Side-chain variants of a minibinder against a streptococcal cytoplasmic protein

The target is a cytoplasmic protein from Streptococcus, or possibly one domain of it: MEIIDNLKLKKDFVGKFFYEQLGQAPRRVNGEAGNYQRHIVNNEKHGVFHIITPALSQTFQFDDELEIDGDCFFLEDTAWNGQDVAPAMNVLAKGFKRVGGNK

The starting binder is a minibinder of 68 residues: SSMYEEEAFVGFTLNLYVKNADELFPSAQEWKDFTTKVINIAKQSKYMDSSKKLRDIVAKYEEIVANN

The predicted pose of the binder on its target:
Amino acid sequence: MEIIDNLKLKKDFVGKFFYEQLGQAPRRVNGEAGNYQRHIVNNEKHGVFHIITPALSQTFQFDDELEIDGDCFFLEDTAWNGQDVAPAMNVLAKGFKRVGGNK
Amino acid sequence: SSMYEEEAFVGFTLNLYVKNADELFPSAQEWKDFTTKVINIAKQSKYMDSSKKLRDIVAKYEEIVANN
């Protein structure tokens, strides 16, 4: 897969979501090696979907209600790195914040 | 990646772009550009000759792009 620009998403399109668990992280994102995390999450709009971040210092628990902190992008090239085992939305983001919890 | 994974990825992504075009893209041209990019990725797949499902997905979305 050639390096391509990822579609920038509005945070309202992704929406708030509930945390499930960590999944298997990709070794590369857009050709760049790094220490990434795959967060498996869900909401009513999208069902189960995945968010790829750099390694975060925070940990999250099942059913934590979160939203994306900062910009986010649709990650188009998951089938070629062997990490996309099912058809699901994959989102690239820098991190999360807790809904209402960061007051 | 497997033929099933590529069929699923391409089909999912193209359907997402069409169903959510107004929410995802600021203009029809940007929708066309991103949708065409995914179609072209699919057309370069090693499974284009062996997967009727992948060919049918590509044909469907090429027609949608052409009519918009």
């Amino acid at each position: 897969m050639e390096i391509i620009d990822n579609l920038k998403l509005k945070k309202d399109f992704v929406g708030k979501f509930f945390y499930e668990q960590l999944g298997q992280a990709p070794r590369r994102v857009n050709g760049e090696a790094g220490n990434y995390q795959r967060h498996i999450v869900n909401n009513e709009k999208h069902g189960v979907f995945h968010i790829i971040t750099p390694a975060l210092s925070q940990t999250f628990q099942f059913d934590d209600e979160l939203e994306i902190d900062g910009d986010c992008f649709f990650l188009e090239d998951t089938a070629w790195n062997g990490q996309d085992v099912a058809p699901a939305m994959n989102v690239l983001a820098k991190g999360f914040k807790r809904v209402g919890g960061n007051k | 990646s497997s033929m099933y994974e590529e069929e699923a990825f391409v089909g999912f992504t193209l359907n997402l772009y069409v169903k959510n075009a107004d929410e995802l893209f600021p203009s029809a041209q940007e929708w066309k550009d991103f949708t065409t990019k995914v179609i072209n990725i699919a057309k370069q797949s090693k499974y284009m000759d062996s997967s009727k499902k992948l060919r049918d997905i590509v044909a469907k979305y090429e027609e949608i792009v052409a009519n918009n």

The site consists mostly of target loops. The binder's first helix runs past target Trp80, Pro87, Glu76 and Phe74 toward Phe13 and Lys45, while its second helix lies beside the target's N-terminal stretch. All structures and effects on binding here are computed, not measured. Each design makes one mutation in the parent sequence, meaning the best sequence so far.

We begin with Glu23Met, in the first helix, which is strongly disfavored by the calculation. Binder Glu23 rests against target Phe13 and forms a salt bridge with target Lys45. Methionine cannot supply that charge, which may be the cause, but the mutant has no reliable placement on the target for us to inspect.

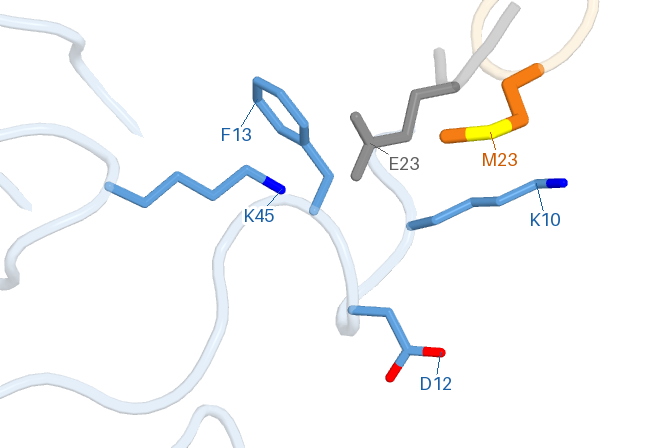
Glu23Met, with the old side chain in gray, the new one in orange, and target Lys10, Asp12, Phe13 and Lys45 in blue. In every panel, a dashed line is a polar contact in that particular model; a bond that most other predictions lack is treated as absent in the text.

Leu16Gln, in the same helix, is computed to be very unfavorable. The leucine lies against target Phe74, and with glutamine the binding mode becomes uncertain. A polar amide is probably a poor partner for that ring.

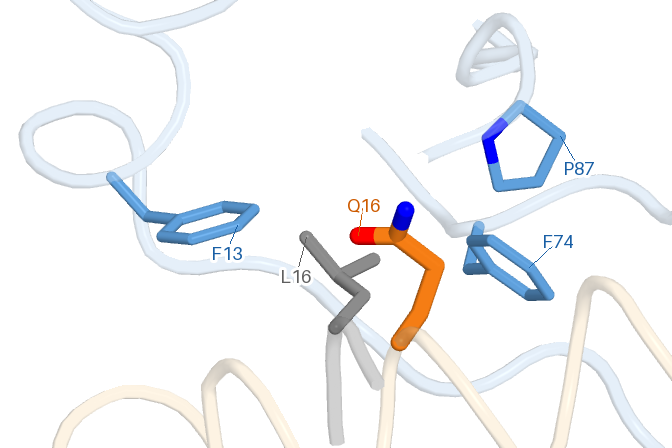
Leu16Gln beside target Phe13, Phe74 and Pro87.

In the second helix, Ile41Arg is computed to be favorable. Where isoleucine touches target Met1, arginine forms a salt bridge with target Glu76, and binder Glu5 also gains a contact with target Trp80. Pairing a long, positive side chain with the carboxylate is the likely benefit. This design becomes the parent sequence.

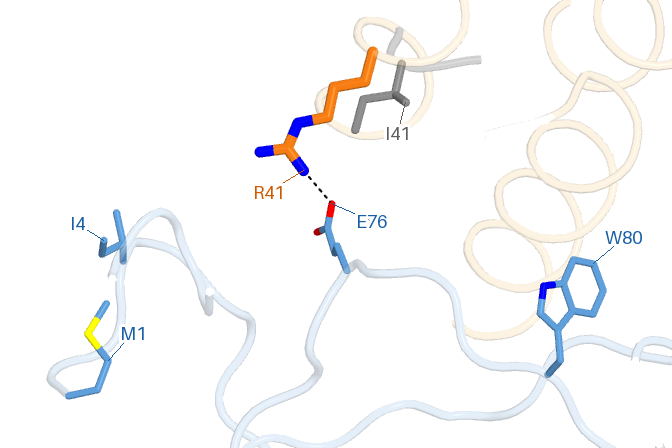
Ile41Arg with target Met1, Ile4, Glu76 and Trp80.

Next is Leu24Tyr, and the calculation disfavors it heavily. This leucine, at the end of the first helix, contacts target Leu7 and Phe13. The mutant cannot be placed with confidence, so we can only infer that tyrosine is too bulky or too polar for this hydrophobic spot.

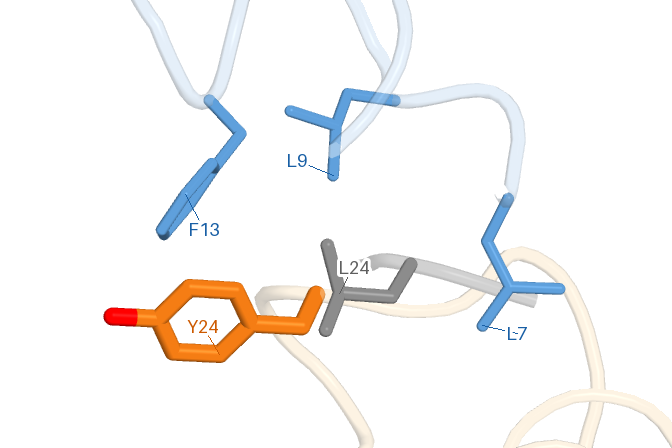
Leu24Tyr near target Leu7, Leu9 and Phe13.

Tyr4Pro, early in the first helix, is computed to be unfavorable. In the parent sequence, the tyrosine leans on target Trp80 and hydrogen bonds to the backbone of target Asp84. Proline keeps no consistent contact, presumably because it lacks both the reach and the hydroxyl.

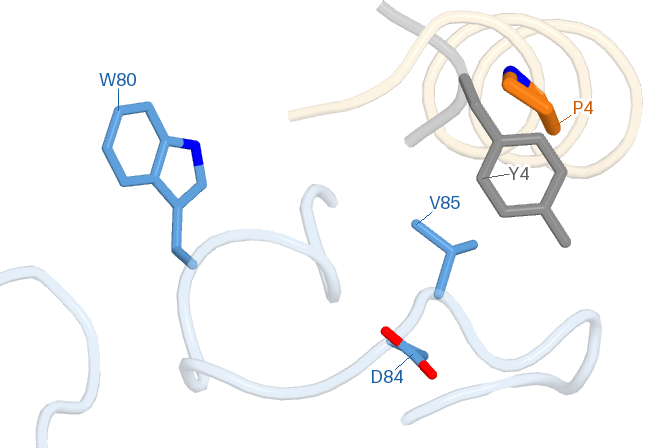
Tyr4Pro with target Trp80, Asp84 and Val85.

Phe34Trp, in the second helix, is favored by the calculation. Phenylalanine covers target Asn6 and Leu7, and tryptophan extends that coverage to Asp5. The broader ring seems to suit this loop, even though binder Glu5 loses touch with target Trp80. Trp34 joins Arg41 in the parent sequence.

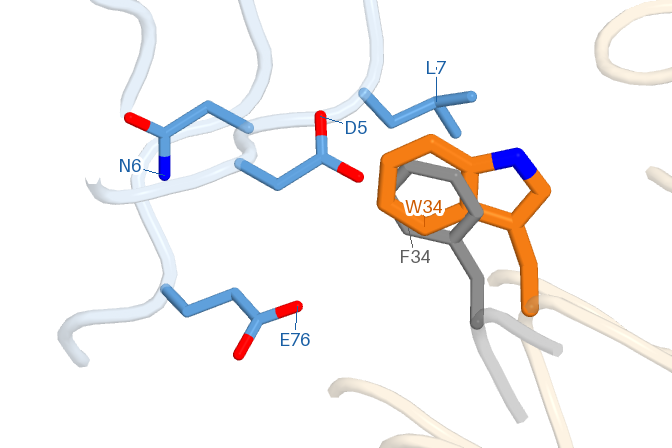
Phe34Trp beside target Asp5, Asn6, Leu7 and Glu76.

Ala8Leu is computed to be about neutral. In the first helix, alanine touches target Trp80, whereas leucine touches target Pro87, and binder Glu5 now meets Trp80 and hydrogen bonds to it. The rearrangement brings no clear advantage, so alanine stays.

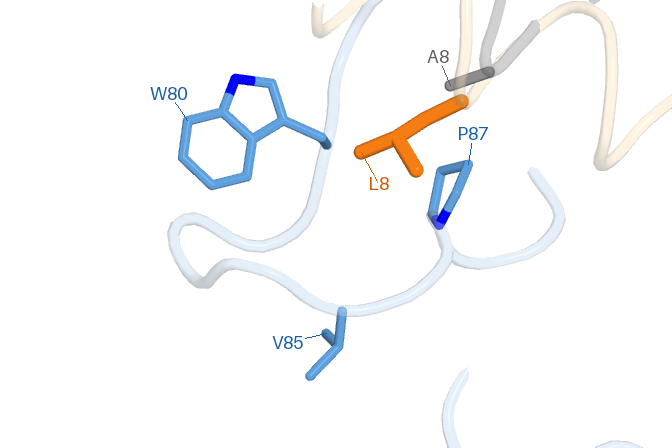
Ala8Leu near target Trp80, Val85 and Pro87.

In the loop between the helices, Phe25Leu is sharply disfavored by the calculation. The phenylalanine sits against target Leu7, and the mutant yields no dependable model of the complex. Since leucine is also hydrophobic, the ring's size or shape may be what counts.

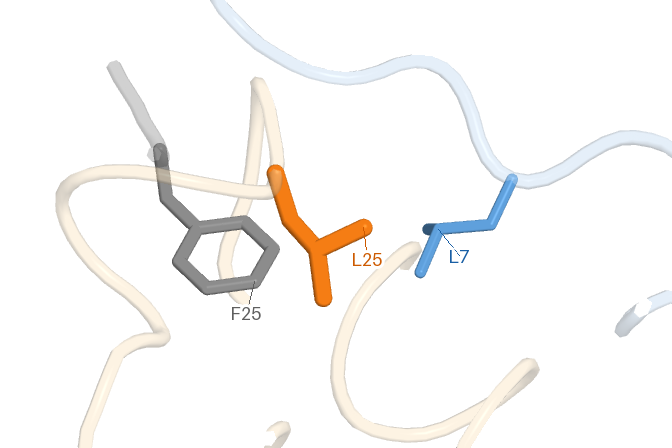
Phe25Leu next to target Leu7.

Back in the first helix, the calculation favors Phe9Ile. Phenylalanine contacts target Glu76 and Asp77, while isoleucine contacts Asp77 and Thr78. Elsewhere, binder Tyr4 gains a hydrogen bond to the backbone of target Val85, and binder Thr13 reaches target Glu76. Perhaps the smaller side chain lets the helix settle better against the loop. We carry Ile9 forward.

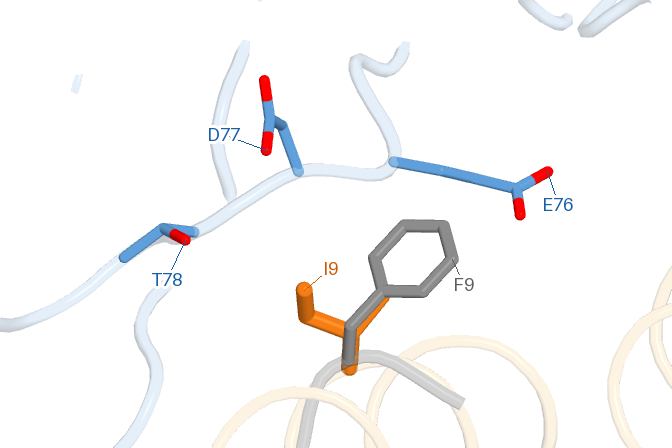
Phe9Ile with target Glu76, Asp77 and Thr78.

Trp34Glu is computed to be unfavorable. Tryptophan spans target Asp5, Asn6 and Leu7, but glutamate finds no lasting partner. Binder Lys37 also loses its salt bridge to Asp5, and binder Tyr4 its backbone hydrogen bond. Lost surface and a negative charge near Asp5 could both contribute.

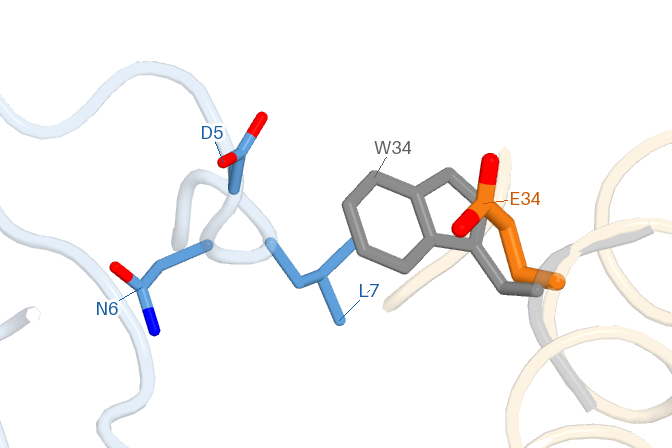
Trp34Glu beside target Asp5, Asn6 and Leu7.

Returning to the binder's loop, we find Phe25Ile strongly disfavored by the calculation. Both side chains touch target Leu7, so the contacts do not explain the drop. Together with the leucine variant, it suggests that an aliphatic group cannot stand in for this ring.

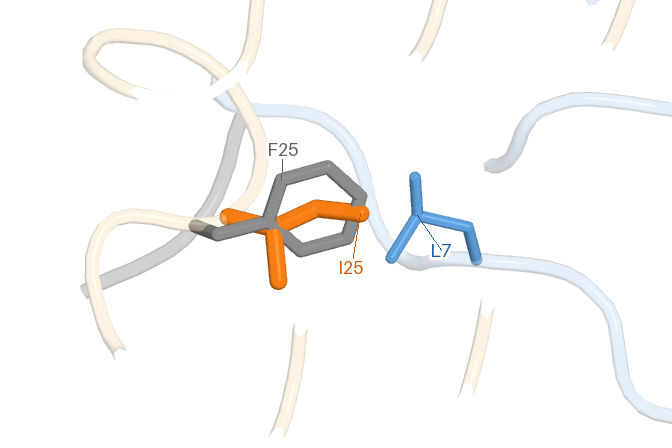
Phe25Ile next to target Leu7.

Phe12Asp, midway along the first helix, is computed to be highly unfavorable. The ring nestles among target Phe74, Pro87, Ala88 and Met89. Aspartate only grazes Ala88, and binder Tyr4 loses its hydrogen bond. A short, charged group probably leaves this nonpolar patch poorly covered.

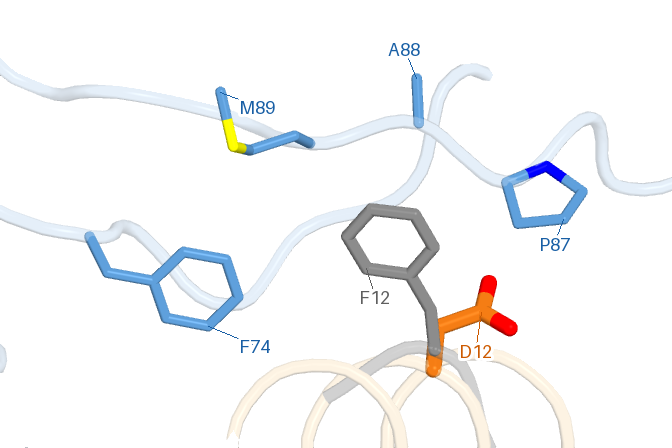
Phe12Asp among target Phe74, Pro87, Ala88 and Met89.

Farther along that helix, the calculation disfavors Tyr17Asn by a wide margin. Tyrosine lies against target Leu7 and Phe74 and hydrogen bonds to target Glu76. Asparagine just brushes Leu7, and the bond from binder Tyr4 again disappears. The amide appears too short to replace either the ring or its hydroxyl.

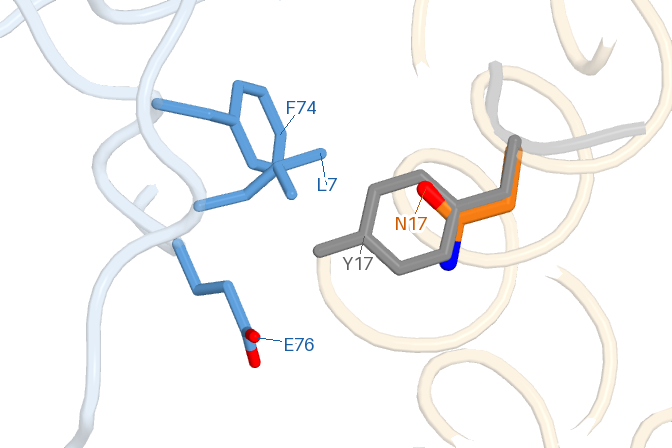
Tyr17Asn with target Leu7, Phe74 and Glu76.

Ala8Lys makes little computed difference. Alanine touches target Pro87 in the current parent sequence, and lysine does the same. As with leucine, there seems to be room for a longer side chain but no reward, and alanine remains.

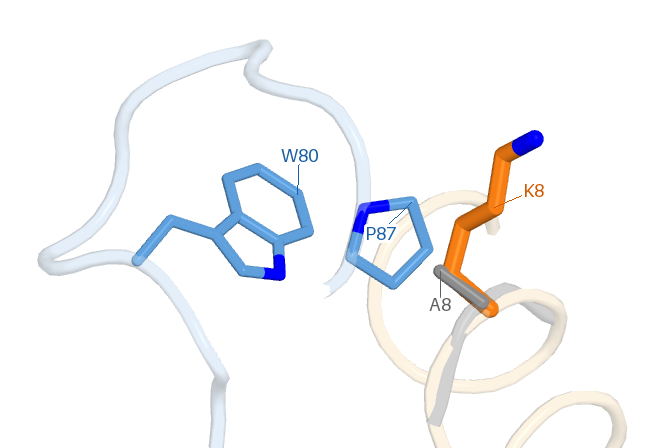
Ala8Lys near target Trp80 and Pro87.

One turn earlier, Glu5Ile is neither favored nor disfavored by the calculation. Either residue rests on target Trp80, which suggests that this contact needs no charge. The hydrogen bond from binder Tyr4 is lost at no evident cost, and the parent sequence stands.

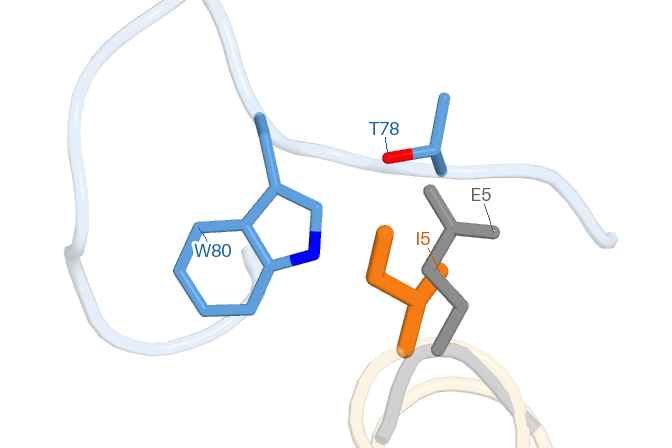
Glu5Ile beside target Thr78 and Trp80.

Tyr4Phe is computed to be roughly neutral. The hydrogen bond to the backbone of target Val85 gives way to packing against the same residue. Set beside the proline variant, this suggests that the ring matters more than the hydroxyl, although proline may also disturb the helix. Tyrosine is retained.

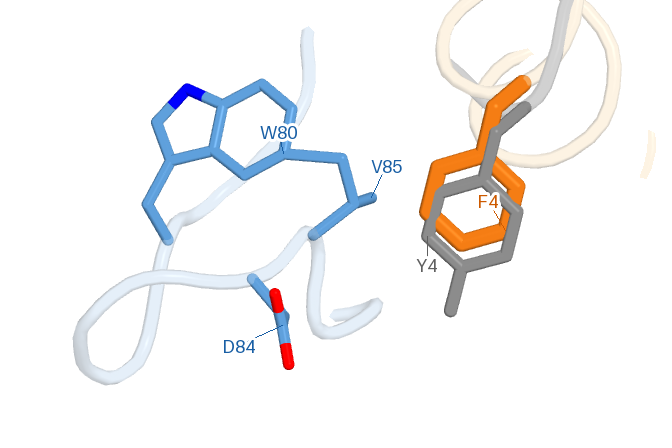
Tyr4Phe with target Trp80, Asp84 and Val85.

Ile9Thr leaves the prediction essentially unchanged. Isoleucine touches target Asp77 and Thr78, while threonine touches Glu76 and Asp77 and hydrogen bonds to Thr78. A compact, branched side chain seems to serve whether polar or not. Isoleucine stays.

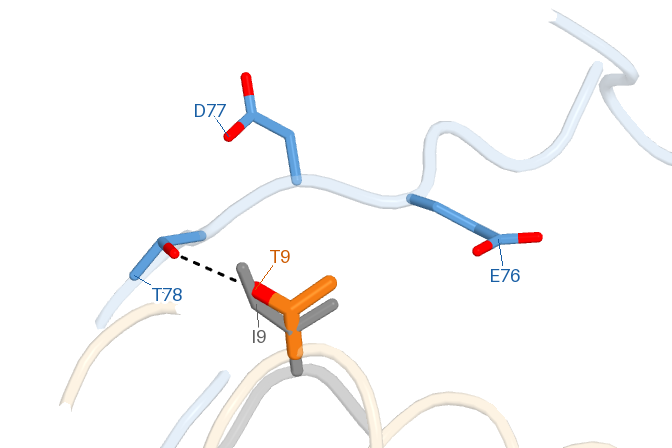
Ile9Thr near target Glu76, Asp77 and Thr78.

Phe12Trp is strongly disfavored by the calculation. Tryptophan keeps the contacts with target Phe74, Pro87, Ala88 and Met89 and adds a hydrogen bond to the Pro87 backbone, while binder Tyr4 loses its own. These contacts do not account for so large a loss, though the bigger ring may strain the fit.

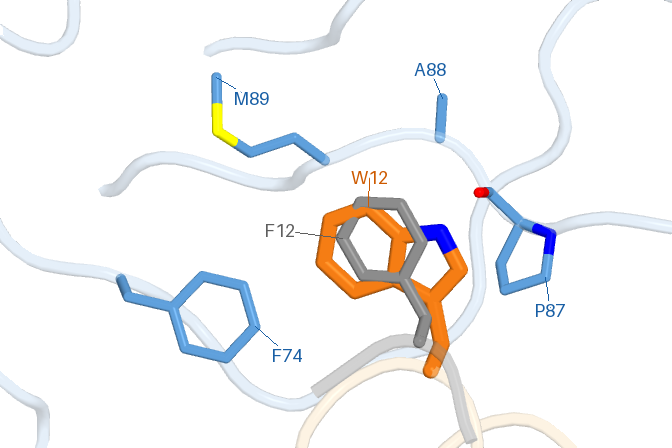
Phe12Trp among target Phe74, Pro87, Ala88 and Met89.

The best design overall carries Phe9Ile, Phe34Trp and Ile41Arg. It is computed to be far more favorable than the start, and its interface is predicted with confidence.

Its sequence is: SSMYEEEAIVGFTLNLYVKNADELFPSAQEWKDWTTKVINRAKQSKYMDSSKKLRDIVAKYEEIVANN

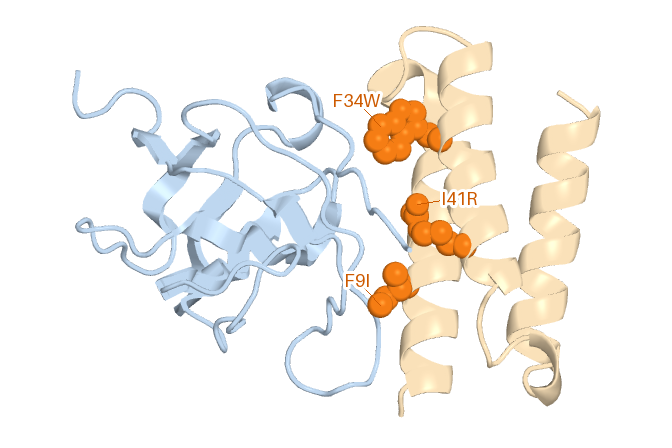
The whole final complex, with the target in pale blue, the binder in pale orange, and binder Ile9, Trp34 and Arg41 as orange spheres.

So what does this target want from a binder? The predictions favor a closely fitted hydrophobic face. Binder Phe12 belongs against target Phe74 and Pro87 to Met89, with binder Leu16 and Tyr17 also at Phe74. Binder Leu24 and Phe25 meet target Leu7, and a broad aromatic side chain at binder position 34 covers the target loop from Asp5 to Leu7. Around this face, the predictions favor complementary charges, with binder Glu23 facing target Lys45 and binder Arg41 facing target Glu76.

On the binder, position 9 is predicted to do better with isoleucine or threonine than with phenylalanine, position 4 accepts tyrosine or phenylalanine, and positions 5 and 8 tolerate the replacements tried. The calculations argue against proline at 4, methionine at 23, aliphatic substitutes at 25, and acids or amides in place of the hydrophobic and aromatic residues at 12, 16, 17 and 34. Added bulk has to be judged site by site, since it is favored at 34 and strongly disfavored at 12 and 24.